# Side-chain swaps in a nanobody against a MarR family regulator

The target is a MarR family DNA-binding transcriptional regulator from Actinomycetes.

Target sequence: MTSHALAAAVTTLHREAAALYALIGREFGLTTQQAQLLCVLTSDRPSFSELATTLGCDRTNVTGMIDRLERRGLLARERDSEDRRVNRVTATQEGEQLIVRLRERFAESVADRFSRLTPEEHDRLAALATALTPGTAPNSKH

Starting nanobody (the binder), numbered sequentially: EVQLVESGGGLVQAGGSLRLSCVASGITLEDHKVAWYRQPPGNERDWVATIYRDRTKYADSVKGRFTVSRDNAKNTLYLQMNSLEPEDTATYYCWDHNTWIWGQGTLVTVSS

Computed backbone of the complex, before any changes:
Amino acid sequence: MTSHALAAAVTTLHREAAALYALIGREFGLTTQQAQLLCVLTSDRPSFSELATTLGCDRTNVTGMIDRLERRGLLARERDSEDRRVNRVTATQEGEQLIVRLRERFAESVADRFSRLTPEEHDRLAALATALTPGTAPNSKH
Amino acid sequence: EVQLVESGGGLVQAGGSLRLSCVASGITLEDHKVAWYRQPPGNERDWVATIYRDRTKYADSVKGRFTVSRDNAKNTLYLQMNSLEPEDTATYYCWDHNTWIWGQGTLVTVSS
Repeated sequence: MTSHALAAAVTTLHREAAALYALIGREFGLTTQQAQLLCVLTSDRPSFSELATTLGCDRTNVTGMIDRLERRGLLARERDSEDRRVNRVTATQEGEQLIVRLRERFAESVADRFSRLTPEEHDRLAALATALTPGTAPNSKH
Repeated sequence: EVQLVESGGGLVQAGGSLRLSCVASGITLEDHKVAWYRQPPGNERDWVATIYRDRTKYADSVKGRFTVSRDNAKNTLYLQMNSLEPEDTATYYCWDHNTWIWGQGTLVTVSS
């Protein structure tokens, strides 16, 4: 019974996140997946395979997303210095500008969507979500 | 909790230098991708520089004049700004890519 309620809550949060990526993507002329890619681009030069794993899609989809974002001048690909068959991705100056605006809009939309929570409940939700992430590289939102 | 606190802003004449500091708590700066942004009066925030481990990247407008560095013992990021121009007048912010947290900003005014 408790596990069923939690499963339903996780499904709801997933649906809400997807809707927010779609909303913000439309504002910036991006697909939902492109918006998600830019929001999760935290490592310096991820490989295409690393991005595919992070996004939960296949390498062909990642290649297509990178191609389109590169044509828009937001990303650039580079060959890996140690394995010339590996392509890596970095943000351009225009990409860095857009990523920050995109993440700010996403954070604003999250705050608006979750406005029925008190500030204390918002902080607890963030802390609980952070506690679920092994390895806590972001170091604690509790 | 992650907190970023900028300091070191002030008034400086064109051609001068200034060093900004960003003190972090709740993260280890060495392990995070961290950036400086600036917001000129009445304008949007513009990217200035990014540091991740040993790699740095700079906006074209500041390349050769600004240097980002860090002191791991103090968990502090620095922005050394040389050859300042009136166009560099802005509030400067530290931003953490991993947590999406901003500092409060520090004002730099470059007088001609």

Every structure and outcome here comes from prediction rather than measurement.

## CDR1 and CDR3

The binder bearing G26T+T28R+W100L was predicted to fall far short of the starting design, the current lead. W100, in CDR3, had rested against target C39, R103 and F106, while the CDR1 positions contributed almost no contact. Leucine may be too small to replace that broad ring, but the mutant could not be placed reliably on the target, and no swap was tested alone.

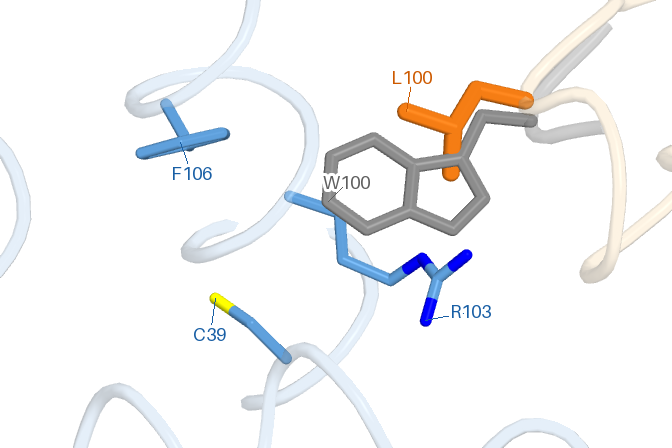
Binder W100L beside target C39, R103 and F106, with the old side chain gray, the new one orange and target residues blue. Only one of the repeated predictions is pictured each time, with dashes for its possible hydrogen bonds; the description keeps to bonds found in a majority of the models.

Given T28R+K33N+T99P, the model expected greatly diminished binding. No dependable complex emerged. The shorter asparagine may have lost the packing of CDR1's K33 against target T42, and proline could have distorted CDR3. T28R, shared with the previous mutant, was also a suspect.

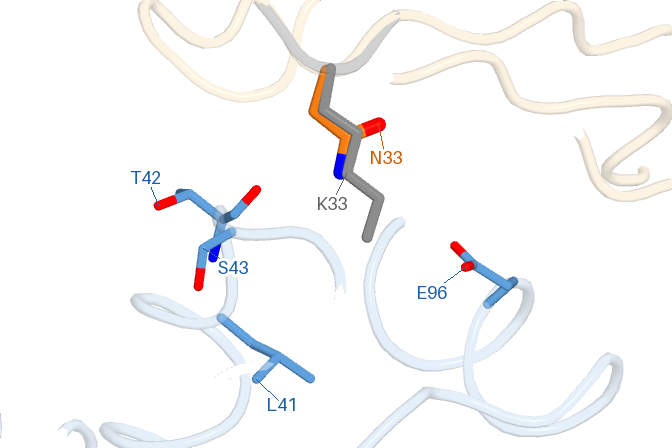
Binder K33N, laid onto the earlier design's pose, near target L41, T42, S43 and E96.

T99D+W100Q rendered the binder far less potent in the prediction, with its position on the target unresolved. T99 had made no lasting contact, so the likelier cause was trading W100's ring for a polar amide, poorly suited to target C39 and F106. The added negative charge could also have contributed.

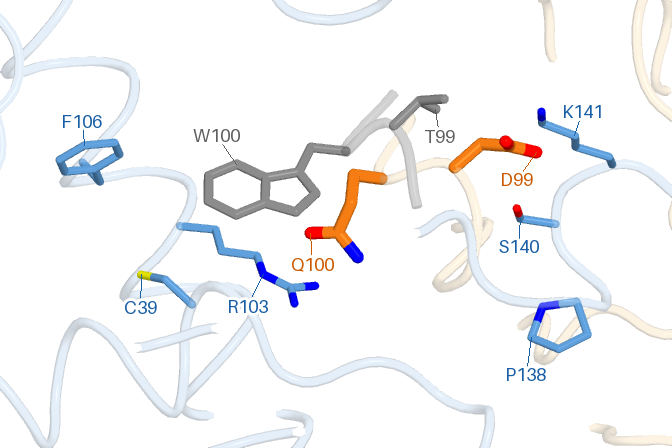
Binder T99D+W100Q with target C39, R103, F106 and P138.

## CDR1, CDR2 and the target's L41–R45 loop

The I27V+Y52R mutant was predicted to associate less readily than the current lead. Position 27 stayed out of the interface. In CDR2, arginine preserved the packing of Y52 against target D44 and added a salt bridge. The contacts did not explain the decline, a reminder that a new charge pair need not improve a design.

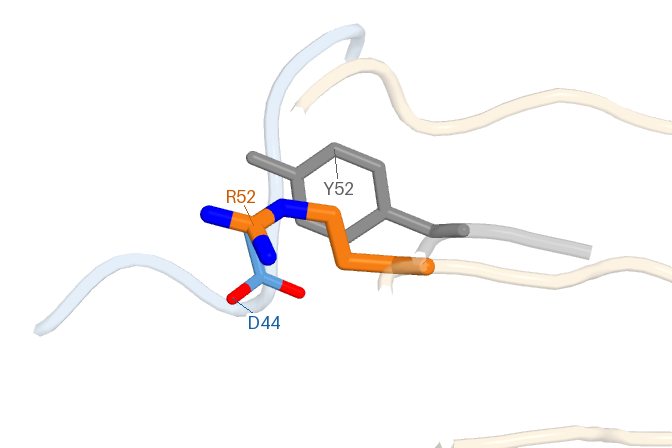
Binder Y52R beside target D44.

The binder bearing I27T+H32D badly underperformed the current lead in the model and had no convincing placement. Neither original residue had held a steady target contact. More polar side chains might have unsettled CDR1 itself, but the contacts offered no explanation.

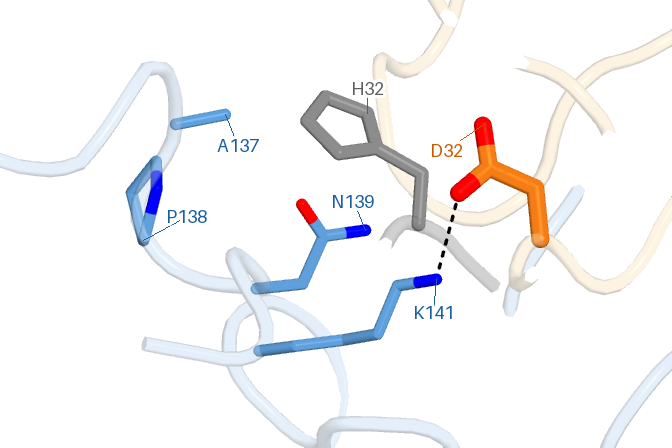
Binder H32D near target A137, P138, N139 and K141.

Given G26T+T28P, expected binding was essentially unaltered. Only T28's glancing contact with target N139 disappeared. This edge of CDR1 apparently tolerated some change, making G26T an unlikely cause of the first mutant's decline.

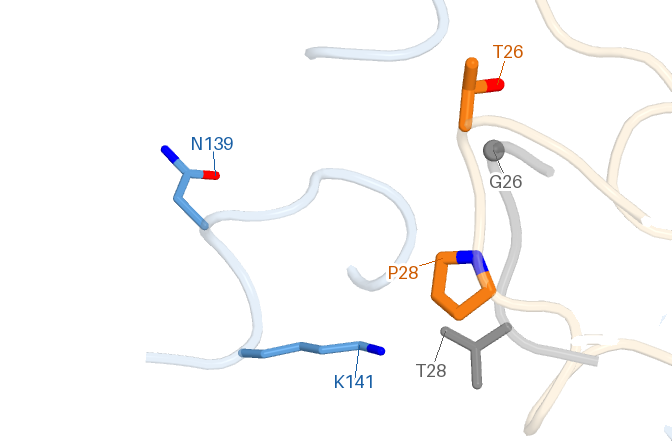
Binder G26T+T28P near target N139 and K141.

K33R+R55Y left the binder far less potent, according to the model. K33 had lain against target T42, and CDR2's R55 against the similarly charged target R45. Any relief of that repulsion could not be assessed, because the mutant's binding mode was uncertain. Arginine's bulkier tip may have fitted poorly at position 33.

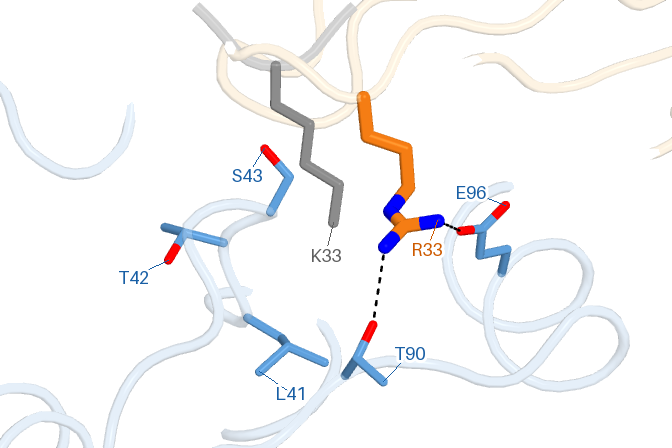
Binder K33R near target L41, T42, S43 and E96.

The H32I+K33R+R55K mutant was predicted to associate much less readily than the current lead, again without a trustworthy complex. Positions 33 and 55 both stayed positive, so preserving charge was not enough. Every mutant that replaced K33 had fared very poorly, suggesting that lysine's shape suited the space by target T42, although other swaps always came along.

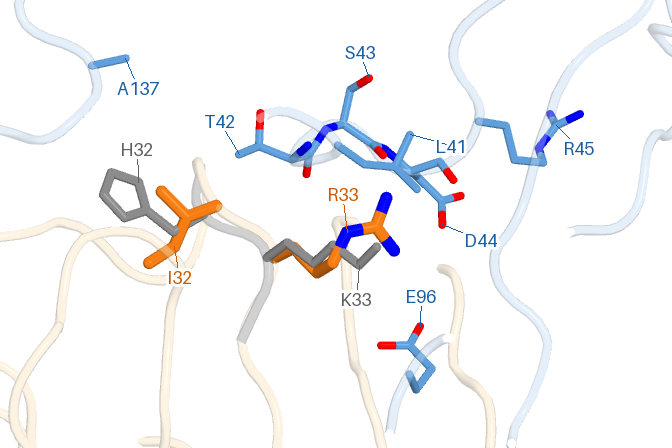
Binder H32I+K33R, laid onto the earlier design's pose, near target T42, S43, D44 and E96.

The binder bearing T50K+Y52L was computed to perform far below the current lead. In CDR2, T50 had only grazed target E96, while Y52 had leaned on target D44. A long lysine might have crowded its neighbors rather than pairing with E96, but no reliable structure was available to check this.

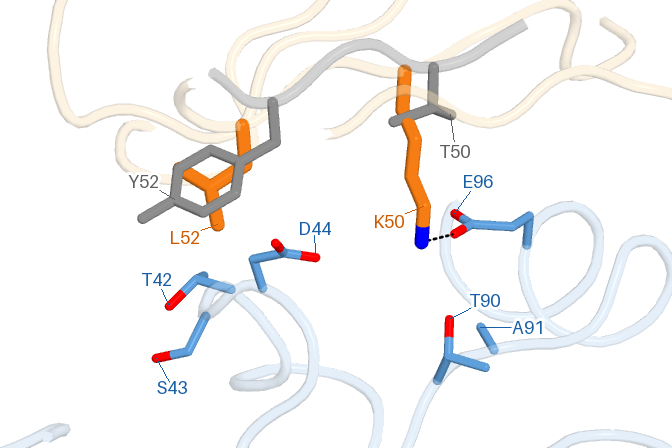
Binder T50K+Y52L near target T42, D44, T90 and E96.

## CDR2 and CDR3 around target E96

Given K57R+H97Y, the model expected improved binding, and this mutant became the current lead. In CDR2, R57 gave up lysine's hydrogen bond to target T90, kept the bond to the backbone of target A91 and the salt bridge with target E96, and added packing against E96. In CDR3, H97 had hydrogen-bonded to target R103. Y97 bonded to R103 through its backbone, while its side chain packed against and hydrogen-bonded to E96. Surrounding that glutamate more fully plausibly helped, though the credit belonged to the pair.

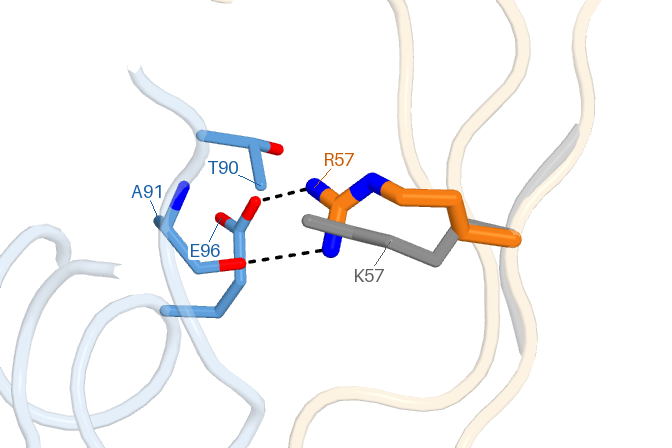
Binder K57R with target T90, A91 and E96.

R55N+Y97M made the binder less potent than the current lead in the prediction. N55 escaped the like charge of target R45 but lost its packing there, and a hydrogen bond replaced the salt bridge that R55 made with target D44 in the lead. M97 kept the backbone bond to target R103 but lost the contacts with target E96. Either swap could have been responsible.

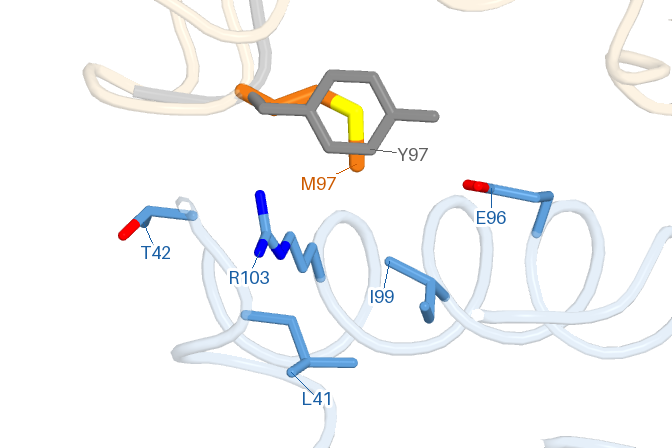
Binder Y97M near target L41, T42, E96 and R103.

The R57K+Y97H+T99K mutant was predicted to associate far less readily than the current lead. Reverting positions 57 and 97 restored their original hydrogen bonds and removed their packing against target E96. K99 found no steady partner, and a new salt bridge between binder framework R45 and target E104 evidently did not compensate. The size of the drop hinted that T99K carried a cost of its own.

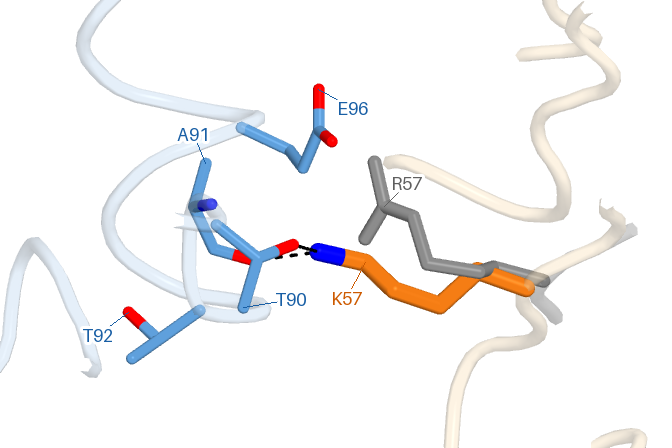
Binder R57K with target T90, A91, T92 and E96.

The binder bearing Y52F+Y97F trailed the current lead by a wide predicted margin, although each swap removed only a hydroxyl. F52 still lay against target D44. F97 retained the backbone bond to target R103 but lost both the hydrogen bond and the packing with target E96, and binder R45 again paired with target E104. Bulky, wholly nonpolar rings may have been poor neighbors for these acidic target residues.

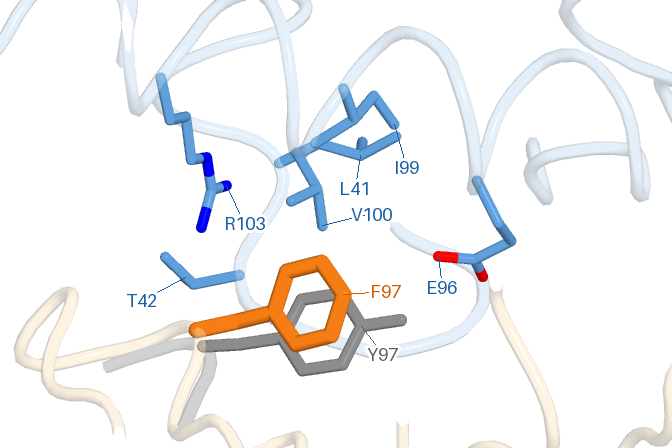
Binder Y97F near target E96, I99, V100 and R103.

Given Y52H+R55Y+R57K, the model expected about the same binding, so the current lead stayed. H52 maintained the packing on target D44. Y55 rested on target R45 without charge repulsion but gave up the salt bridge to D44. K57 regained target T90 while holding A91 and E96. Gains and losses may have balanced, and lysine appeared workable at 57. The tolerance of R55Y here also pointed toward K33R as the earlier problem in K33R+R55Y.

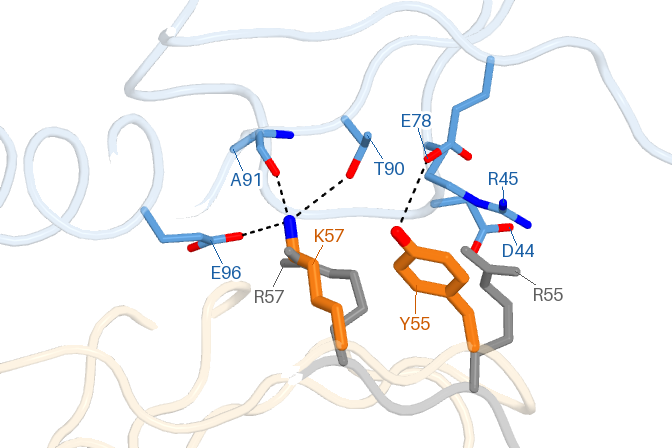
Binder R55Y+R57K with target D44, R45, T90, A91 and E96.

## CDR2 at target D44

R55S+A59G rendered the binder more potent in the prediction, and both swaps were carried into the current lead. Serine replaced the salt bridge to target D44 with a hydrogen bond and removed the positive charge beside target R45. G59, like alanine, only skimmed target Q93. Elsewhere, binder K33 gained a hydrogen bond to the backbone of target S43, and binder W47's backbone bond moved from target Q97 to Q93. N55 had also bonded to D44, in a mutant that fared worse, so serine's smaller size, glycine's flexibility or the retained Y97 may have made the difference.

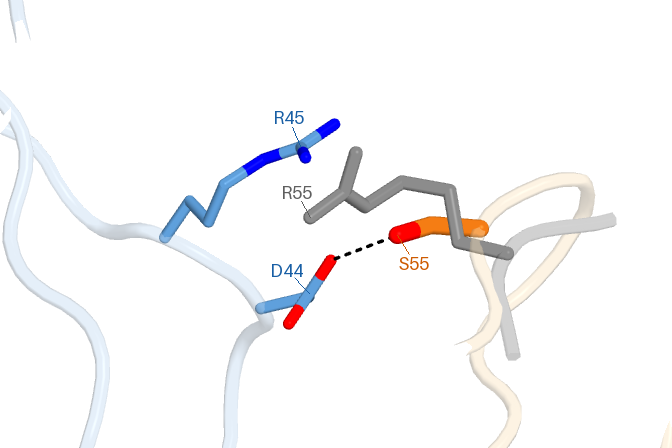
Binder R55S with target D44 and R45.

The T28V+Y52G+Y97A mutant was predicted to associate more readily than the current lead, and replaced it. V28 made no lasting contact, G52 scarcely met target D44, and A97 kept only the backbone bond to target R103. Binder R57 also lost a salt bridge it had formed with D44. However, the backbones of binder R53 and D54 now hydrogen-bonded to D44, and binder K33 reached the backbone of target L41. Removing the rings may have let the loops settle closer together. Y97's contacts with target E96 were therefore dispensable in this setting, though no individual swap could be credited.

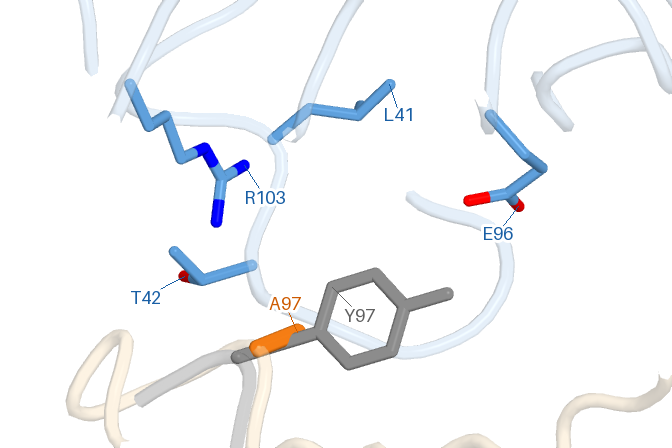
Binder Y97A near target L41, T42, E96 and R103.

## The whole interface

That mutant was the best overall, carrying T28V+Y52G+R55S+K57R+A59G+H97A relative to the start. It was predicted to bind far better than the starting design, with a confidently modelled interface.

Final sequence: EVQLVESGGGLVQAGGSLRLSCVASGIVLEDHKVAWYRQPPGNERDWVATIGRDSTRYGDSVKGRFTVSRDNAKNTLYLQMNSLEPEDTATYYCWDANTWIWGQGTLVTVSS

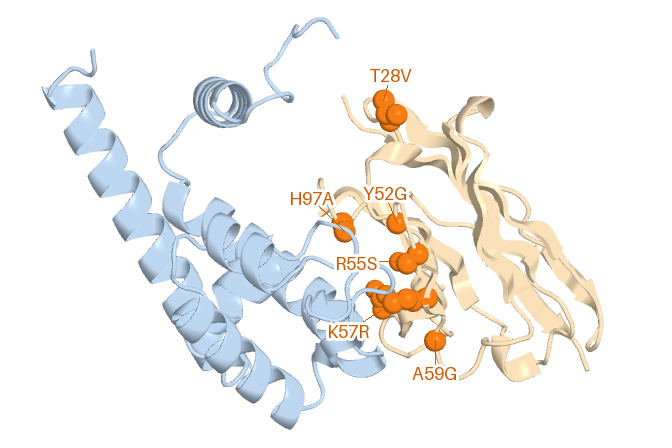
The final complex, with the target pale blue, the binder pale orange and side chains that differ from the start as orange spheres.

The predictions favored aromatic cover for the target's helical surface: binder W100 against C39, R103 and F106, with binder W95, W102 and Y37 around V100. Framework residues that were never varied completed this face, with binder W47 on target Q93 and E96, binder D60 bonded to Q93, and binder E44 paired with target R101.

At the target's L41–R45 loop, they favored lysine at binder position 33 and a compact CDR2, with G52 and S55 accompanying backbone hydrogen bonds to D44. Target A91 and E96 suited a long, positive side chain at binder 57, either arginine or lysine. Binder 97 did well as tyrosine bonded to E96, or as alanine alongside G52, both keeping a backbone bond to target R103.

The predictions argued against replacing binder K33 or W100, placing phenylalanines at 52 and 97, and adding charge at 28, 32, 50, 52 or 99. All of these cautions came from combined swaps, so none was pinned to one residue. Overall, the model appeared to favor close backbone fit at the target's loop over extra salt bridges.